The target was DNA polymerase V from Pantoea, possibly a single domain of it.

Target sequence: MLRECEKEVAFRNAIRRDAKGRCTVMTVDFVQELAKLNWHFTLKEANRWVEIYICTFRDVSTKEGEERTFQVFSPSGSV

Starting antibody Fv, numbered sequentially along each chain: VH: QVQLQQSGAELVRPGTSVKISCKASGYEFGYQNAGWVKQRPGHGLEWIGDIDIGDDETNYNEKFKGKATLTADTSSSTAYMQLSSLTSEDSAVYFCATADVIDFYWGQGTTLTVSS VL: DIQMTQSSSSFSVSLGDRTTITCKASEDIDYKLAWFQQKPGNAPRLLISGASSLQTGVPSRFSGSGSGKDYTLSITSLQTEDVATYYCQQFKKRQPTFGGGTKLEIK

The predicted pose of the binder on its target:
Amino acid sequence: MLRECEKEVAFRNAIRRDAKGRCTVMTVDFVQELAKLNWHFTLKEANRWVEIYICTFRDVSTKEGEERTFQVFSPSGSV
Amino acid sequence: QVQLQQSGAELVRPGTSVKISCKASGYEFGYQNAGWVKQRPGHGLEWIGDIDIGDDETNYNEKFKGKATLTADTSSSTAYMQLSSLTSEDSAVYFCATADVIDFYWGQGTTLTVSS
Amino acid sequence: DIQMTQSSSSFSVSLGDRTTITCKASEDIDYKLAWFQQKPGNAPRLLISGASSLQTGVPSRFSGSGSGKDYTLSITSLQTEDVATYYCQQFKKRQPTFGGGTKLEIK
Repeated sequence: MLRECEKEVAFRNAIRRDAKGRCTVMTVDFVQELAKLNWHFTLKEANRWVEIYICTFRDVSTKEGEERTFQVFSPSGSV
Repeated sequence: QVQLQQSGAELVRPGTSVKISCKASGYEFGYQNAGWVKQRPGHGLEWIGDIDIGDDETNYNEKFKGKATLTADTSSSTAYMQLSSLTSEDSAVYFCATADVIDFYWGQGTTLTVSS
Repeated sequence: DIQMTQSSSSFSVSLGDRTTITCKASEDIDYKLAWFQQKPGNAPRLLISGASSLQTGVPSRFSGSGSGKDYTLSITSLQTEDVATYYCQQFKKRQPTFGGGTKLEIK
């Protein structure tokens, strides 16, 4: 499997659903899934990867810090 | 594989309304959102608004407030866009789209022609 | 709102040539740029996210680059199936916006 494909697999494996059923990824979970595939990202590296490469999710975190929460984003502007 | 099927082409008169549907199938994670895009012939893409299917929460591009109304029917996995007070400026191809993980899935488009 | 400008509305190109399409944002978008391909009668197709990351199934003759406000899509060794309109899109702000599109035509 190509290295970028493994990061996408880790992202998919980190998906959880919120109370409304919306797909959500927490950076802590994404880092743990990456580590299962031998990708050892810091929280900062994982957040940067999501922000750049996952154009379908947006940061919806309510707290400051590197433990972020990303949620699938409707195709036009909300968050 | 996610598929979005839109309702067929519409030819309507100015001042009327039209309702375009977008039915989703093939979701692994379920139909969670629908966005709508306007494409005028020979022009770019313009985002109209979106709806969260689970709670019907809507968000509109300011330019389309009062023009477009977005609704959804969770039981049939169908999103709707109603366009009101139609003018020739509303003649366009309209796409629905959904964000799913790392990609966007798009309907085939619905051509609307508003003609005197 | 962030405006996305594609300065050329169309290019006439020859098969096998290298082609570059440009996109300029009204403010720094920090690589949060996607490229879409649309053939007549079809919906758009996502080619590139993160300014440079090819989606699965996109031929390696496509590449993206740029930073800040200025981004490019390059196609090496142009093929007949690459004749399409190409749109850039920013996803830095909550509301994404698109460029006006650049149509590739065969000479």

All structures and effects on binding were computed by a predictive model, and none was measured.

## Mutant 1: heavy 31

Proline went in place of heavy Tyr31, a CDR-H1 residue with no stable target contact. Judged against the running best, still the starting design, the substitution conferred essentially no change in predicted binding and was not kept. Proline made no stable contact either, suggesting that this position contributed little.

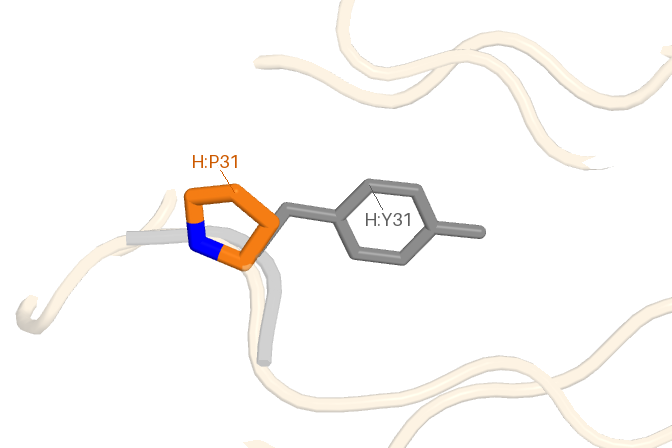
Proline (orange) in place of heavy Tyr31 (gray), with no target residue near enough to appear in blue. Here and below, any dashes link polar atoms that lie close in one sampled model; the text goes by what most predictions agree on, which may be fewer bonds.

## Mutant 2: heavy 33

Tyrosine went in place of heavy Asn33 in CDR-H1, which only grazed target Val72 through Pro75. Predicted engagement of the target persisted about unchanged, and asparagine stayed. The tyrosine rested against target Phe73, while light Arg94 lost its contact with target Ser78. The added ring apparently brought no net benefit.

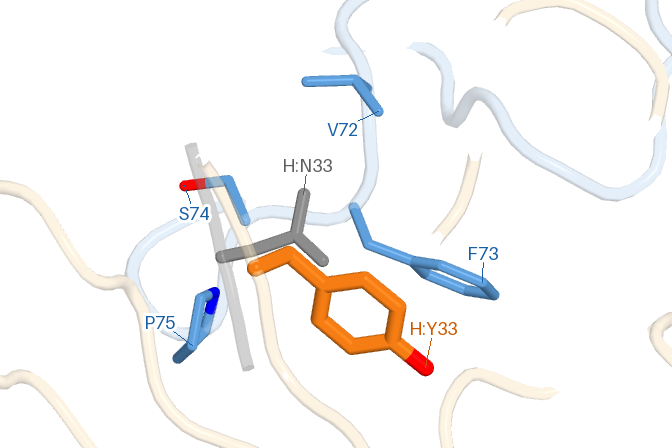
Tyrosine in place of heavy Asn33, with target Val72, Phe73, Ser74 and Pro75.

## Mutant 3: heavy 97

Isoleucine went in place of heavy Ala97, which began CDR-H3 and had no lasting target contact. In this variant, modelled recognition of the target was intact but no better, so alanine remained. Isoleucine likewise found no partner. Elsewhere, heavy Asp55 gained a salt bridge to target Arg22 and light Arg94 left target Ser78, with no evident net effect.

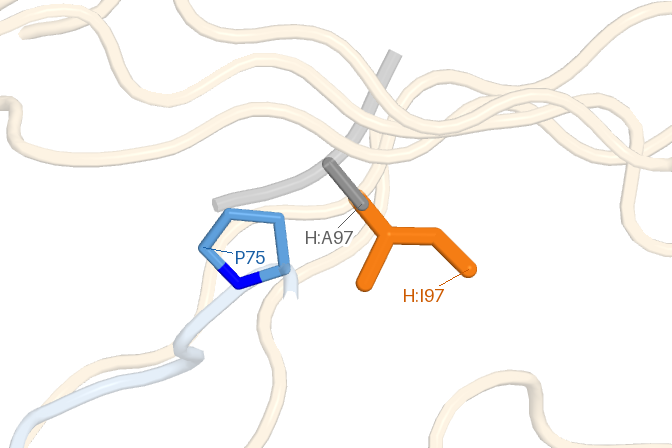
Isoleucine in place of heavy Ala97, with target Pro75.

## Mutant 4: light 91

Tyrosine went in place of light Phe91, whose CDR-L3 ring lay against target Ile52 and Cys55. After the substitution, the binder showed a predicted gain in affinity and became the running best. Tyrosine kept both contacts and added a hydrogen bond to the backbone of target Ile52. Its hydroxyl probably supplied a polar anchor without disturbing the fit of the ring.

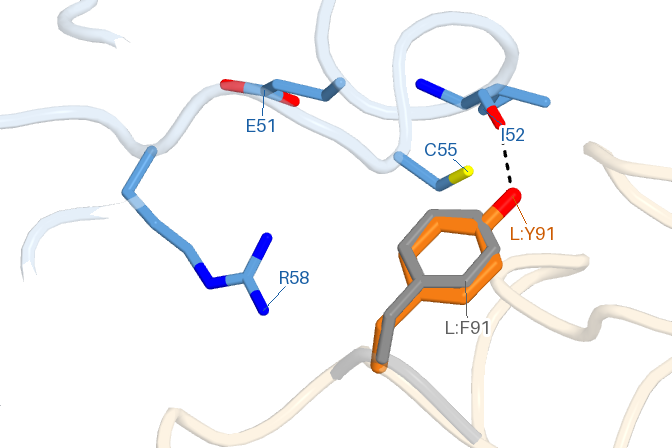
Tyrosine in place of light Phe91, with target Glu51, Ile52, Cys55 and Arg58.

## Mutant 5: heavy 104

Leucine went in place of heavy Phe104, a CDR-H3 residue resting on target Thr56. Judged against the running best, it conferred diminished predicted binding and was dropped. The binder shifted: leucine met target Pro75 instead, heavy Asn59 lost that proline, and heavy Ile102 reached target Phe11 and Arg12. The flat aromatic ring may have seated the loop in a way that a branched side chain could not.

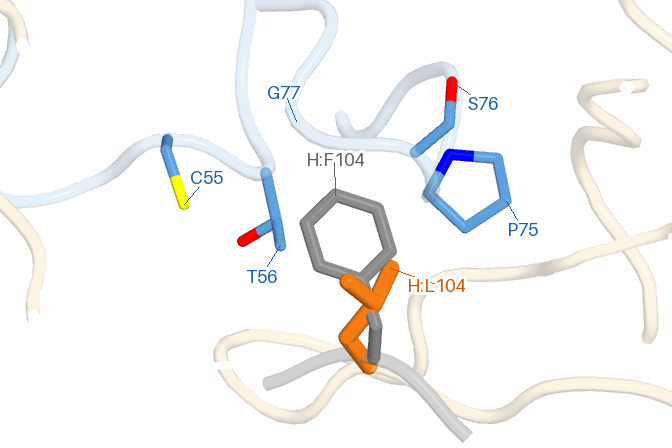
Leucine in place of heavy Phe104, with target Cys55, Thr56 and Pro75.

## Mutant 6: heavy 33 and 54

This mutant carried tyrosine in place of heavy Asn33, which now touched target Phe73, and leucine in place of heavy Gly54, a CDR-H2 residue without a stable contact. Predicted engagement of the target waned, and the pair was not kept. Tyrosine stayed on target Phe73 and leucine reached target Arg22. Neighbouring heavy Asp55 gained a salt bridge to that arginine but stopped packing against target Lys20. Either substitution could have caused the loss.

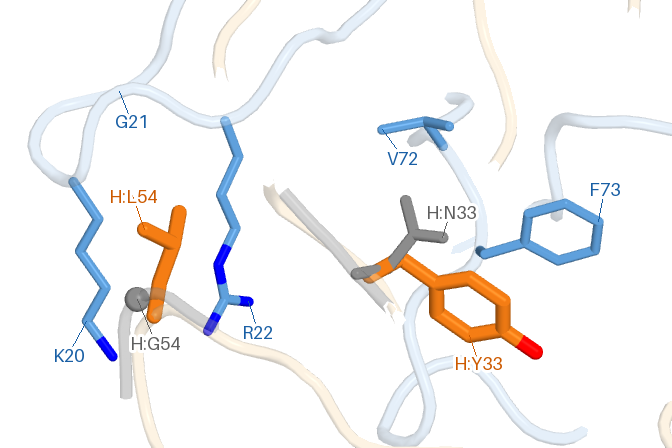
Tyrosine in place of heavy Asn33 and leucine in place of heavy Gly54, with target Lys20, Arg22 and Phe73.

## Mutant 7: heavy 104

Alanine went in place of heavy Phe104, the ring on target Thr56. In this variant, computed recognition of the target was poorer, so phenylalanine stayed. As with leucine, the binder moved and the new residue traded target Thr56 for Pro75. Two smaller aliphatic residues had now fallen short, suggesting a need for the ring's size or shape.

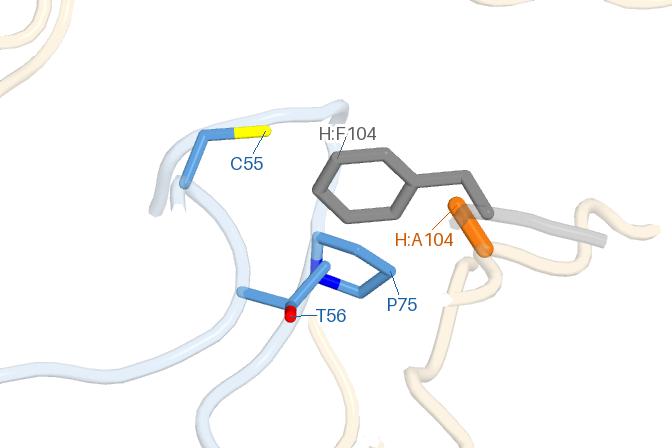
Alanine in place of heavy Phe104, with target Cys55, Thr56 and Pro75.

## Mutant 8: heavy 54 and light 32

Leucine went in place of heavy Gly54, which had no regular partner, and arginine in place of light Lys32, which lay against target Glu51 from CDR-L1. After both substitutions, the binder showed a predicted gain in affinity, and both entered the running best.

In a shifted pose, leucine leaned on target Arg22. The new arginine formed a salt bridge with target Glu51 and also touched Ile52, although it sat near the like charge of target Arg48. Heavy Asn33 and Trp47 gained hydrogen bonds to target Ser74 and Ser76, respectively. Arginine's broad charged group plausibly paired better with the glutamate, but neither substitution was tested alone.

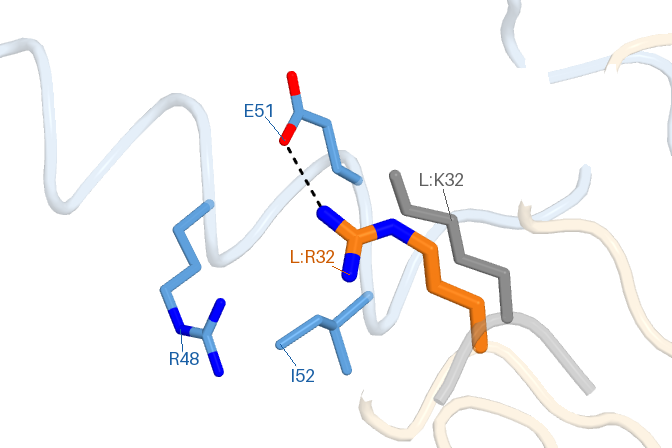
Arginine in place of light Lys32, with target Arg48, Glu51 and Ile52.

## Mutant 9: light 91

Phenylalanine went back in place of light Tyr91, which touched target Ile52 and Cys55 and hydrogen-bonded to the former's backbone. Judged against the running best, this conferred greatly diminished predicted binding, and tyrosine was retained. The ring contacts survived and only the hydrogen bond disappeared, strengthening the inference that the hydroxyl mattered.

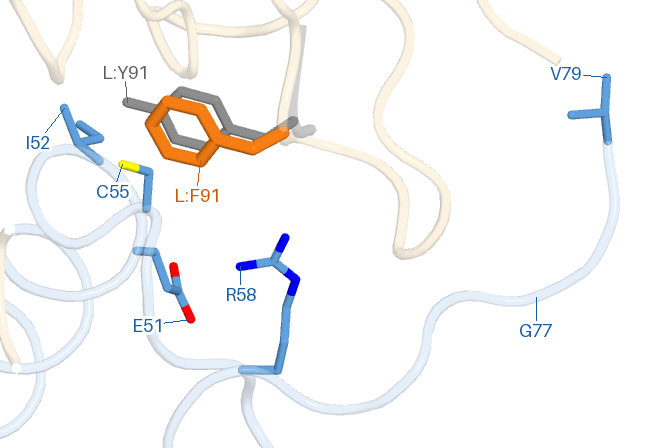
Phenylalanine in place of light Tyr91, with target Glu51, Ile52, Cys55 and Arg58.

## Mutant 10: heavy 102 and light 96

Leucine went in place of heavy Ile102 (CDR-H3, touching target Glu8), and glycine in place of light Pro96 (CDR-L3, touching target Ser76). Modelled engagement of the target persisted about unchanged, and neither was adopted. Leucine held the same contact, while glycine only brushed target Pro75 and Ser76. Among other changes, heavy Glu28 gained a salt bridge to target Arg12 and heavy Asp50 lost a hydrogen bond to target Ser76, so gains and losses may have cancelled.

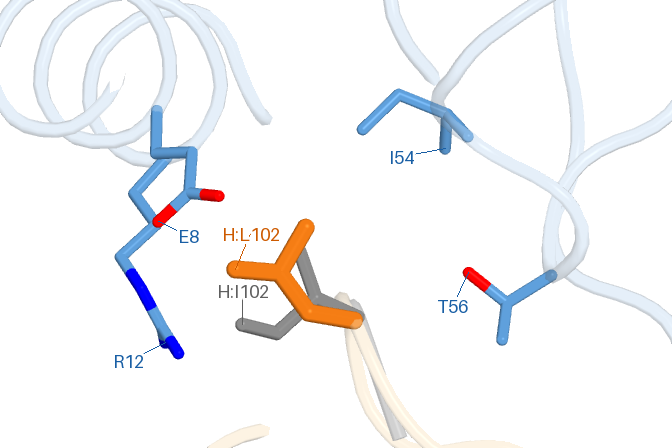
Leucine in place of heavy Ile102, with target Glu8, Arg12, Ile54 and Thr56.

## Mutant 11: light 53

Methionine went in place of light Ser53, which touched target Tyr53 from CDR-L2. In this variant, predicted recognition of the target was better, making it the running best. Methionine kept the same partner, and its long, sulfur-containing side chain probably covered the aromatic ring better. Heavy-chain contacts also changed and may have contributed: Asp52 and Asn59 reached target Pro75, and heavy Phe104 reached target Phe73, while the hydrogen bonds gained by heavy Asn33 and Trp47 in mutant 8 were lost.

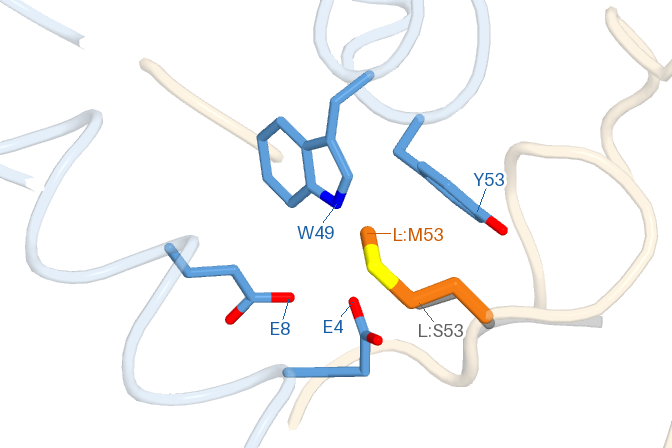
Methionine in place of light Ser53, with target Glu4, Glu8, Trp49 and Tyr53.

## Mutant 12: light 30 and 50

Serine went in place of light Asp30 (CDR-L1), which formed a salt bridge with target Arg48, and valine in place of light Gly50 (CDR-L2), which shared a backbone hydrogen bond with target Ile52. After these substitutions, the binder showed a large predicted loss in affinity, and both were discarded. It could not be placed reliably on the target, so there were no contacts to explain the result. Losing the charge, crowding a close backbone approach with valine, or both might have been responsible.

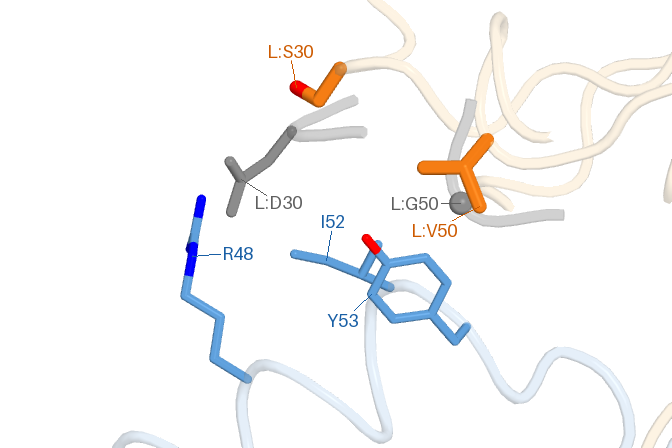
Serine in place of light Asp30 and valine in place of light Gly50, with target Arg48, Ile52 and Tyr53.

## Mutant 13: heavy 33

Tyrosine alone went in place of heavy Asn33, which lay against target Phe73. Judged against the running best, it conferred diminished predicted binding and was set aside. Tyrosine kept that contact, but heavy Asn59 lost target Pro75. The same substitution had been neutral in the starting design. With asparagine now reaching target Phe73 itself, extra bulk perhaps only disturbed its neighbours.

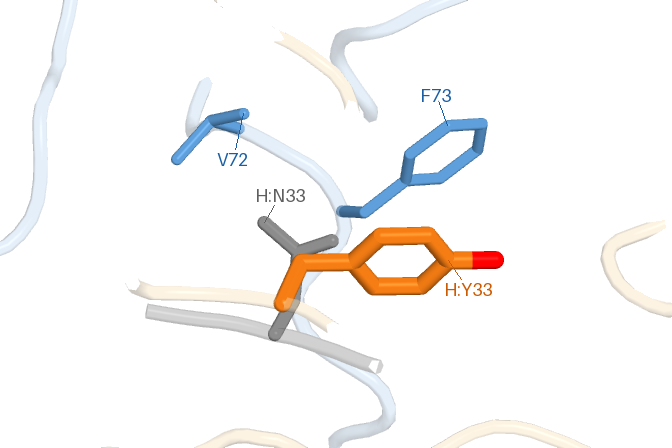
Tyrosine in place of heavy Asn33, with target Val72 and Phe73.

## Mutant 14: light 54

Proline went in place of light Leu54, a CDR-L2 residue without a persistent target contact. Computed engagement of the target was essentially unchanged, and leucine stayed. Proline gained no contact, and the loop apparently tolerated its stiffer backbone.

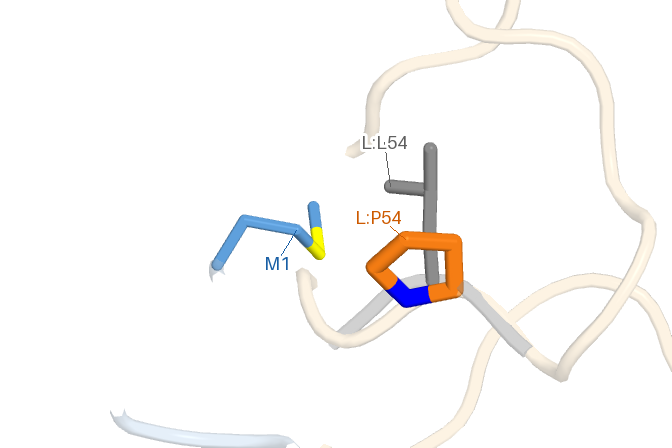
Proline in place of light Leu54, with target Met1.

## Mutant 15: heavy 33 and light 31

Tyrosine went in place of heavy Asn33, beside target Phe73, and leucine in place of light Tyr31, which rested on target Ile52 from CDR-L1. In this variant, predicted recognition of the target was poorer, and neither was carried forward. Both positions kept their partners, and the new tyrosine also reached target Ser74. Heavy Asp103 gained a salt bridge to target Arg12, but heavy Asp52 and Asn59 lost target Pro75, and heavy Ala99 lost target Phe73. Given mutant 13, the tyrosine could have explained the loss, leaving leucine's effect unknown.

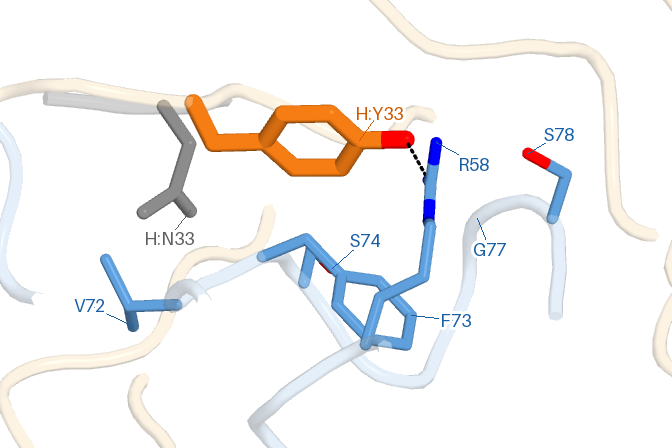
Tyrosine in place of heavy Asn33, with target Val72, Phe73 and Ser74.

## Mutant 16: heavy 101 and light 55

Leucine went in place of heavy Val101 (CDR-H3), and arginine in place of light Gln55 (CDR-L2). The valine nestled against target Phe11, Arg12 and Ile15, with a backbone hydrogen bond to target Thr56, whereas the glutamine had no stable contact. After the substitutions, the binder showed a predicted loss in affinity, and the running best stood. Arginine formed a salt bridge with target Glu8, but leucine kept only target Ile15 and the hydrogen bond. A poorer fit for leucine may have outweighed the new charge pair, though the two effects were not separated.

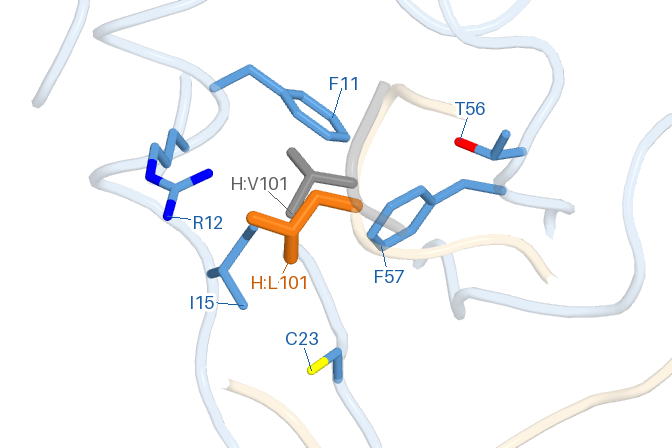
Leucine in place of heavy Val101, with target Phe11, Arg12, Ile15 and Thr56.

## The resulting design

Mutant 11 was the best overall, carrying heavy Leu54 and light Arg32, Met53 and Tyr91. Its predicted binding was far better than that of the starting design, and its interface was modelled with moderate confidence.

Final sequence: VH: QVQLQQSGAELVRPGTSVKISCKASGYEFGYQNAGWVKQRPGHGLEWIGDIDILDDETNYNEKFKGKATLTADTSSSTAYMQLSSLTSEDSAVYFCATADVIDFYWGQGTTLTVSS VL: DIQMTQSSSSFSVSLGDRTTITCKASEDIDYRLAWFQQKPGNAPRLLISGASMLQTGVPSRFSGSGSGKDYTLSITSLQTEDVATYYCQQYKKRQPTFGGGTKLEIK

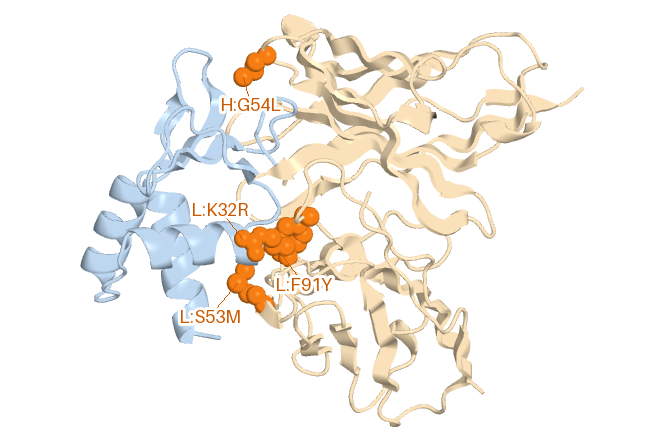
The final complex, with the target pale blue, the binder pale orange and the side chains changed from the start as orange spheres.

## What the predictions favored

The predictions favored a light chain fitted closely to the target helix bearing Arg48, Glu51, Ile52 and Tyr53. The clearest preference was for tyrosine at light 91, combining ring packing with a hydrogen bond to the target backbone. Methionine was preferred to serine at light 53, against target Tyr53. Arginine at light 32, facing target Glu51, and leucine at heavy 54, against target Arg22, were supported only as a pair. In CDR-H3, the predictions favored aromatic heavy Phe104 over target Thr56 and, less certainly, compact heavy Val101 against target Phe11, Arg12 and Ile15.

They disfavored smaller aliphatic residues at heavy 104, tyrosine at heavy 33 in the improved design, and especially removing the light Tyr91 hydroxyl or putting serine and valine together in place of light Asp30 and Gly50. Substitutions that stayed out of contact, at heavy 31, heavy 97 and light 54, offered no predicted gain.